# Fitting a nanobody to the helical face of a DUF2564 protein

A helical surface that mixes lysines, arginine and glutamates with small nonpolar side chains poses an awkward chemical problem. A binder has to cover the hydrocarbon while leaving each charge either paired or in water. The target here, a DUF2564 domain-containing protein from Bacillaceae, presented such a surface.

Target sequence: MTQNSKKPYLQSDSVFTEIENAHLAVESAKKMVAAATMSLDDHAFNHAKQAIKNAKEAIVRAKASGEDPLLLQCEKELADAHHQLSETINHM

Starting nanobody: QVQLVESGGGLVQAGGSLRLSCAASGLIDSIEAVAWFRRAPGKEREFVAAIDWDDDNSYYADSVKGRFTISRDHAKNTVSLQMNSLRPEDTAVYYCAALLMPPAGGSLATRFDTYWGQGTRVTVSA

All structures were computed rather than measured, so every effect on binding is a prediction. Residues are numbered sequentially along each chain, without an antibody numbering scheme.

In the starting model, the binder's CDR1 and CDR2 loops faced the target helix bearing K53, K56 and E57. Framework residues lay against target R61, K63 and A64, and CDR3 reached across to target E75, H82 and H83. Each mutant was made from the best design so far and compared with it.

1. A109D in the binder gave what was predicted to be a far poorer partner than the starting design. This CDR3 alanine had only grazed target K76. An aspartate might seem a natural match for a lysine, but the mutant could not be placed reliably on the target. Possibly the carboxylate would have lost water without reaching a compensating charge.

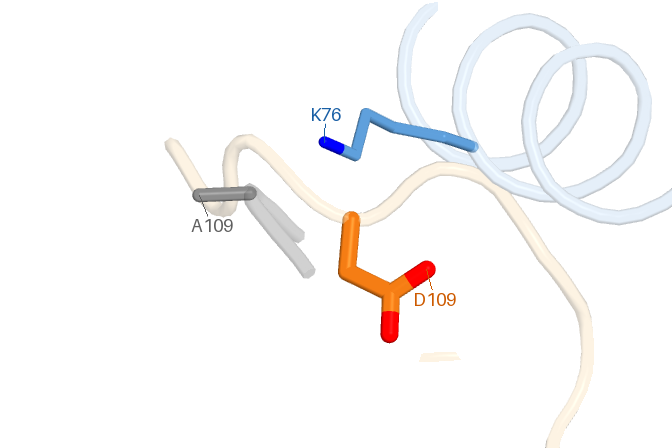
A109D overlaid on the earlier pose near target K76, with the old side chain gray, the new one orange and target residues blue. In every panel, a dashed line is a polar contact in that particular model; a bond that most other predictions lack is treated as absent in the text.

2. With D54Q, predicted binding worsened greatly. Binder D54 in CDR2 had formed a salt bridge with target K53, and the neutral, longer glutamine left the complex without a dependable arrangement. Charge and shape changed together, so this mutant could not show that the salt bridge itself was needed.

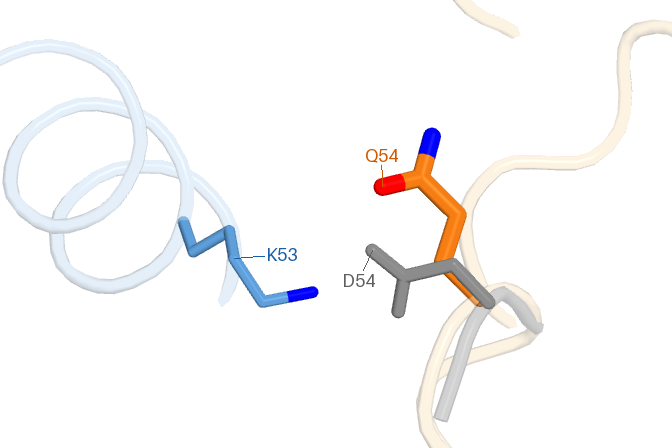
D54Q overlaid on the earlier pose beside target K53.

3. When F112N was introduced, the target was predicted to find the binder a far looser partner. The CDR3 phenylalanine had rested against target E75, and no trustworthy binding mode emerged with asparagine. Even a glutamate has a hydrocarbon stem, which a broad ring probably covered better than a small polar amide could.

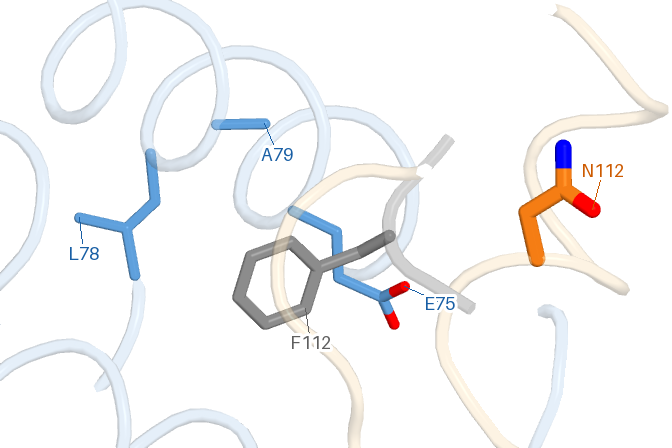
F112N overlaid on the earlier pose with target E75, L78 and A79.

4. D52E made a much poorer binder in the prediction. In CDR2, D52 had paired with target K56 while sitting close to the like charge of target E57. Glutamate kept the charge, yet the binder's placement became uncertain. The extra methylene may have upset a close balance between attraction and repulsion.

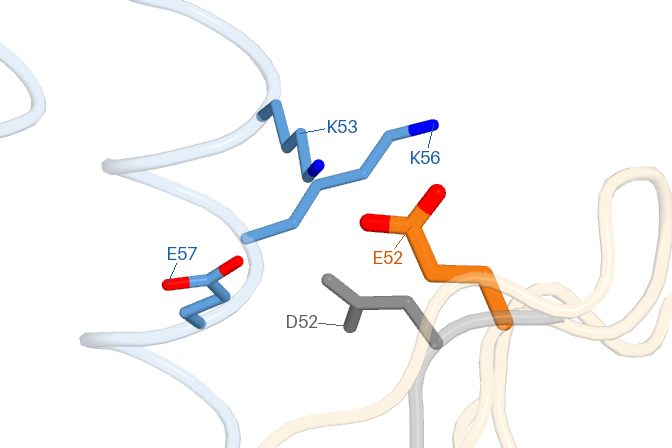
D52E among target K53, K56 and E57.

5. For F112K, modeled binding fell sharply. Replacing the CDR3 ring that lay against target E75 with lysine offered a possible salt bridge, but no reliable complex resulted. Together with the asparagine mutant, this suggested that nonpolar bulk mattered more here than an opposite charge.

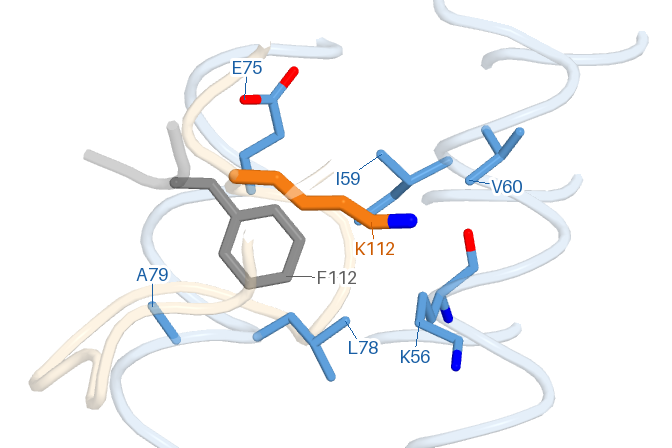
F112K overlaid on the earlier pose with target K56, I59, V60, E75, L78 and A79.

6. With D54L built in, the target was expected to hold the binder about as well as before, and the mutation was not kept. The CDR2 salt bridge to target K53 disappeared, and leucine made no lasting contact in its place. That bridge therefore appeared dispensable. The contacts did not explain why glutamine had fared so much worse.

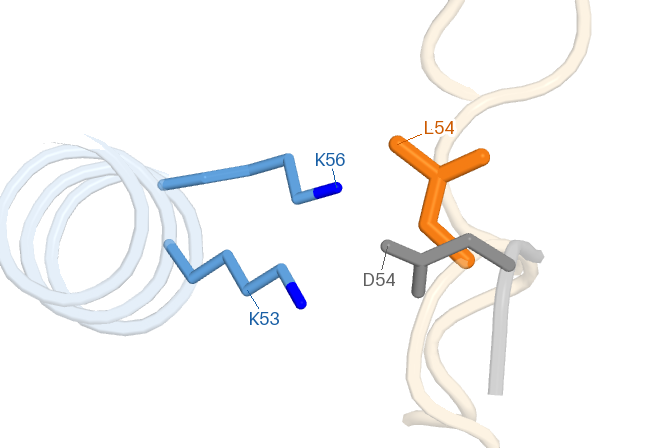
D54L beside target K53 and K56.

7. P102W yielded a far weaker predicted binder. The CDR3 proline had only brushed target H82, yet the tryptophan mutant had no well-defined position on the target. Proline restricts the backbone and tryptophan needs much more room, so either a changed loop shape or crowding could have been responsible.

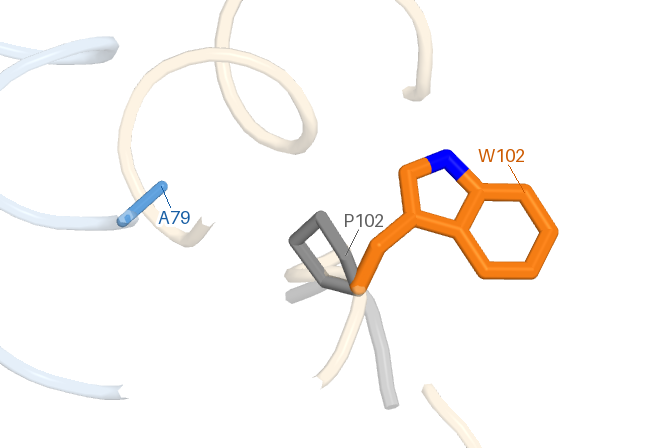
P102W overlaid on the earlier pose near target A79.

8. After Y59L, computed binding worsened. The CDR2 tyrosine had spanned target E57, V60 and R61, whereas leucine reached only E57. Elsewhere, binder D54 switched its salt bridge from target K53 to K56, and binder A104 settled against target H83. These adjustments apparently did not make up for the ring's broad coverage of the helix.

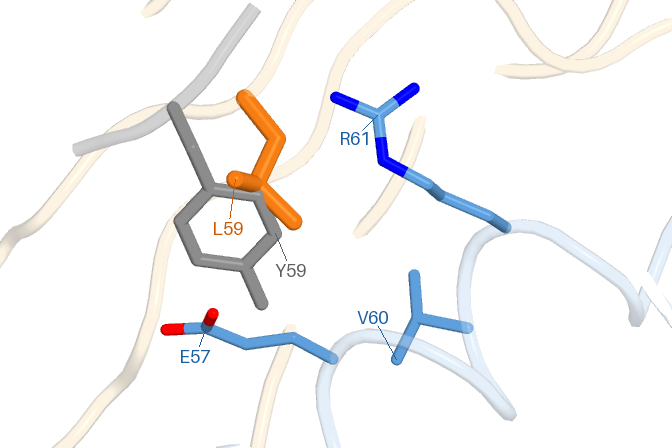
Y59L against target E57, V60 and R61.

9. Once E32D was introduced, the target was predicted to find the binder a tighter partner, and this mutant became the best design so far. In CDR1, E32 had made a salt bridge and a backbone hydrogen bond with target K56. The shorter aspartate kept the negative charge but only skimmed that lysine in this model, so the contacts did not account for the gain.

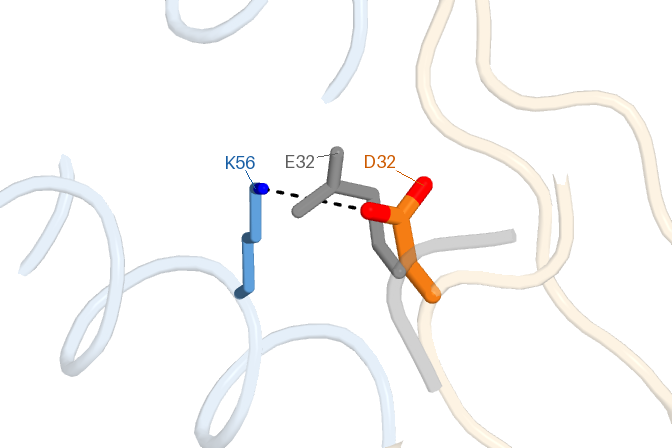
E32D beside target K56.

10. A104P was predicted to be on par with the best design so far and was not carried forward. The CDR3 alanine had lightly touched target S86, while proline pressed against both H82 and S86. Binder G105 gained a backbone hydrogen bond to target H83. Target E57 lost its hydrogen bond with binder N57, but also its unfavorable closeness to binder D52. The gains and losses may have canceled.

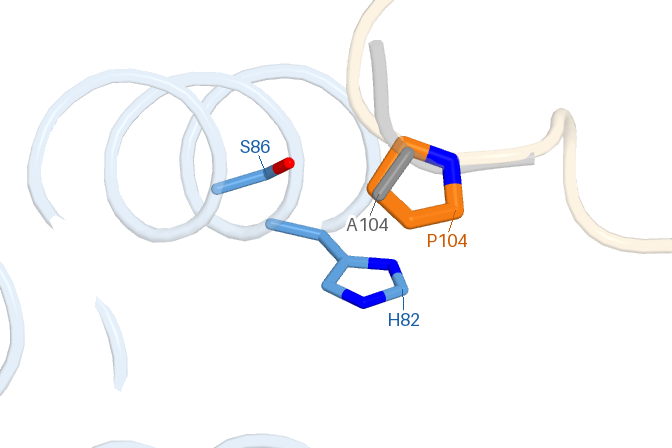
A104P beside target H82 and S86.

11. With G105V, predicted binding improved, and E32D/G105V became the best design so far. The CDR3 glycine had made no persistent contact, and valine only just reached target S86 and N90. So little contact was a thin explanation. Because a branched valine allows fewer backbone conformations than glycine, it may have helped hold the loop in a suitable shape.

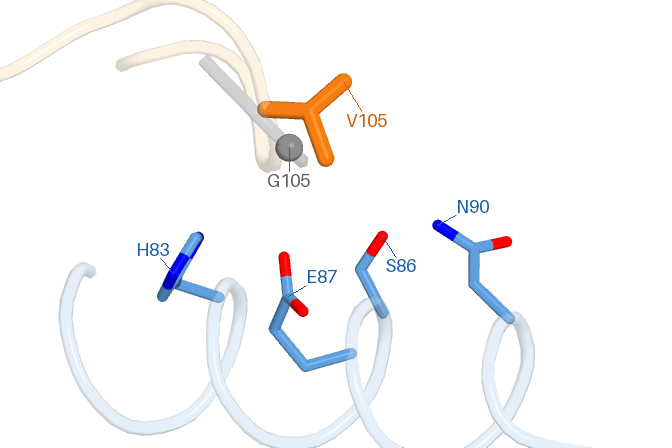
G105V near target H83, S86, E87 and N90.

12. Adding A104N was expected to give the target a looser partner. In the E32D/G105V design, this CDR3 alanine lay against target H82 and made a backbone hydrogen bond to H83. Asparagine instead formed hydrogen bonds with target H82 and S86, and binder R111 lost its salt bridge to target E67. New hydrogen bonds replace bonds to water, and these probably repaid less than was lost.

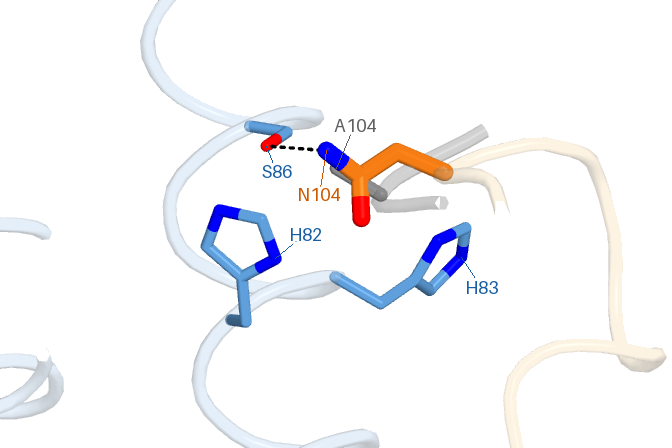
A104N among target H82, H83 and S86.

13. T114V produced a far poorer predicted binder than the best design so far. The CDR3 threonine had leaned on target K63, and with valine no convincing complex was found. The side chains are nearly the same shape, which pointed to a role for the hydroxyl, although no hydrogen bond to the target was seen that would explain it.

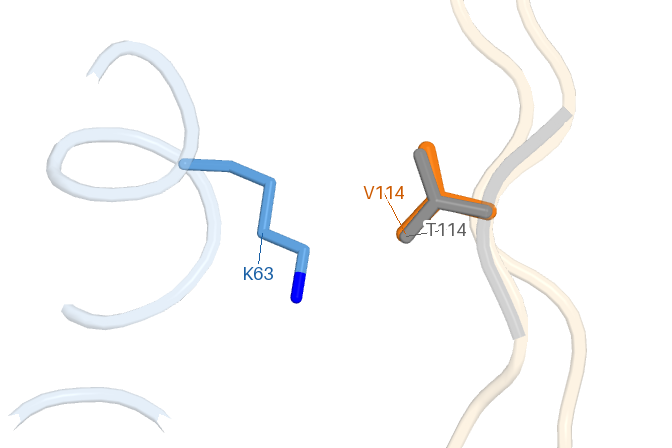
T114V overlaid on the earlier pose beside target K63.

14. In the case of Y59F, modeled binding declined. Phenylalanine in CDR2 still covered target E57, V60 and R61, but binder D54 lost its salt bridge to target K53. Since D54L had given up that bridge without evident cost in the starting design, this was an uncertain explanation. The tyrosine hydroxyl seemed to contribute something that the packing did not reveal.

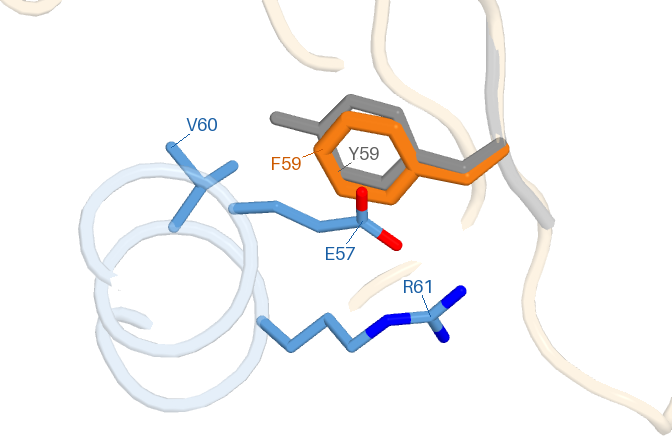
Y59F against target E57, V60 and R61.

15. When A104P was engineered into the E32D/G105V design, the target was predicted to find it a far looser partner. Proline kept the backbone hydrogen bond to target H83, but packing moved from H82 to H83, and the bridge from binder R111 to target E67 was lost. The same mutation had been neutral next to glycine. With valine as its neighbor, CDR3 may have lacked the freedom to accommodate it.

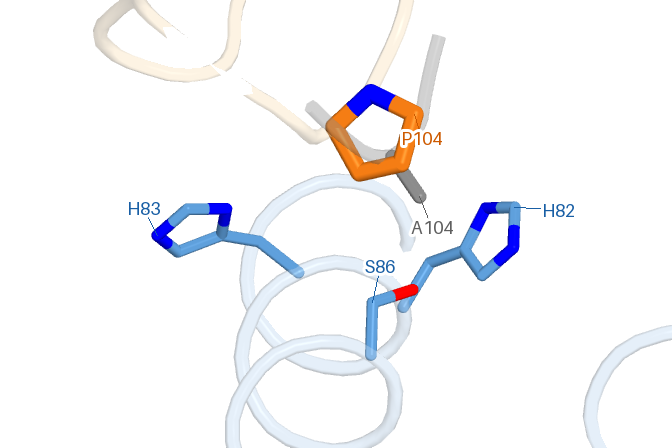
A104P among target H82, H83 and S86.

16. Y59L, now on the E32D/G105V background, made a much weaker predicted binder. Leucine again retained target E57 while giving up V60 and R61. The losses also spread beyond CDR2: binder R45 no longer rested on target A64, and binder D54 and R111 lost their bridges to target K53 and E67, respectively. The tyrosine may thus have helped seat the whole nanobody.

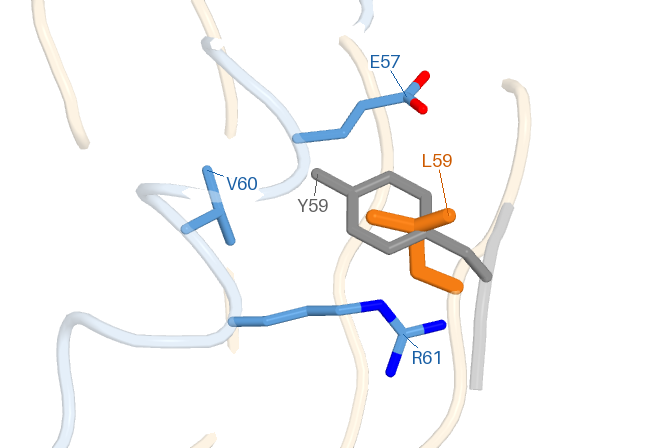
Y59L beside target E57, V60 and R61.

17. With F112E, computed binding dropped steeply. In the best design so far, the CDR3 phenylalanine nestled against target K56, I59 and E75 and made a backbone hydrogen bond to E75. The mutant had no reliable bound position. Glutamate removed the ring and would presumably have brought a like charge close to target E75.

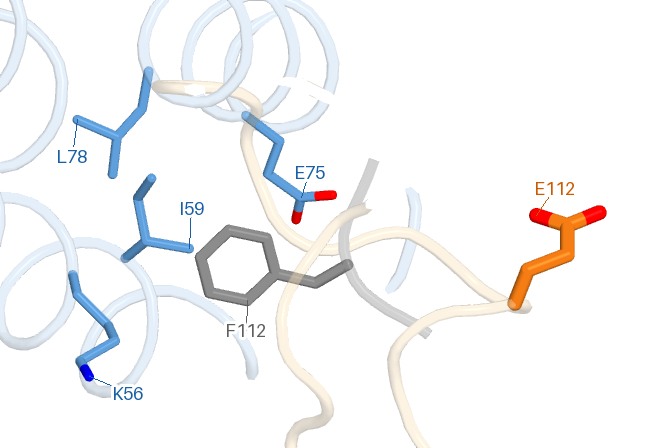
F112E overlaid on the earlier pose with target K56, I59, E75 and L78.

18. Introducing M101D was expected to leave the target with a far looser partner. The CDR3 methionine had lain along target L78 and H82, and the aspartate mutant could not be positioned with any certainty. A short, charged side chain probably could neither reach that surface nor tolerate burial against leucine.

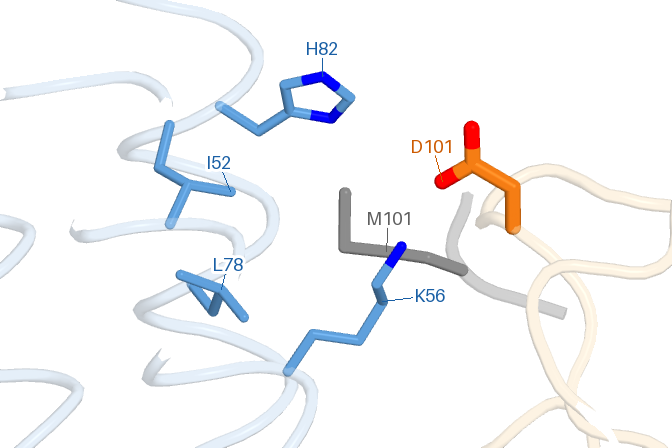
M101D overlaid on the earlier pose with target I52, K56, L78 and H82.

19. D55L was predicted to bind far more poorly than the best design so far. Binder D55 in CDR2 had formed a salt bridge with target K53, and leucine left no dependable model of the complex. The same replacement had been tolerated at position 54 in the starting design, suggesting that neighboring acids can matter unequally even when they share a lysine.

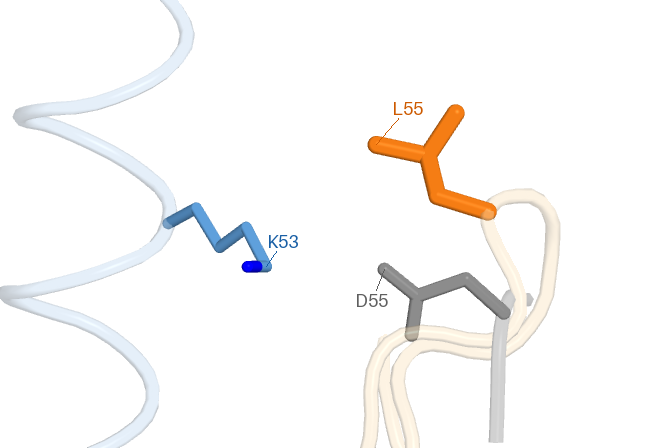
D55L overlaid on the earlier pose beside target K53.

The best design overall carried E32D/G105V. It was predicted to bind far better than the starting nanobody, and its interface was modeled with confidence.

Final sequence: QVQLVESGGGLVQAGGSLRLSCAASGLIDSIDAVAWFRRAPGKEREFVAAIDWDDDNSYYADSVKGRFTISRDHAKNTVSLQMNSLRPEDTAVYYCAALLMPPAVGSLATRFDTYWGQGTRVTVSA

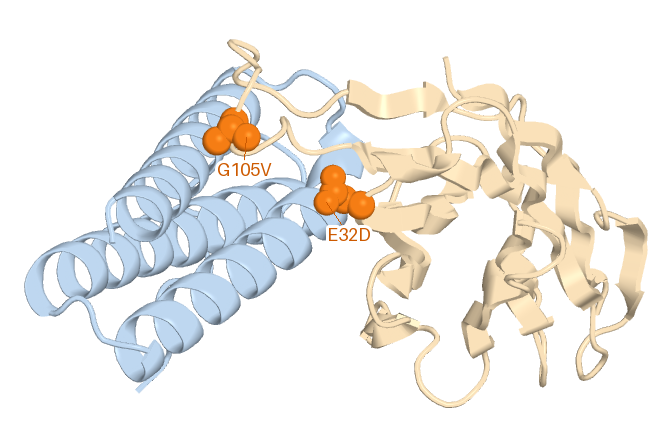
The final complex, with the target pale blue, the binder pale orange and the E32D/G105V side chains as orange spheres.

Against this target, the predictions favored short acidic side chains facing the lysines. In the final model, binder D32 did form a salt bridge with target K56, while binder D52, D54 and D55 gathered around target K53. Aspartate was preferred to glutamate at binder positions 32 and 52, and to leucine at 55. Position 54 accepted leucine but not glutamine.

Along the helices, the predictions favored broad side chains with ample nonpolar surface: binder Y59 across target E57, V60 and R61, binder F112 against target K56, I59 and E75, and binder M101 on target L78 and H82. The binder's framework residues F37, R45, F47 and Y60 also met the target around R61, K63 and A64, although no mutant tested them.

Elsewhere in CDR3, the favored combination was P102, A104, V105, A109 and T114. The changes that the models argued against were a polar or charged side chain in place of F112, an aspartate at 101 or 109, tryptophan at 102, loss of the hydroxyl at 59 or 114, and asparagine or proline at 104 once valine occupied 105.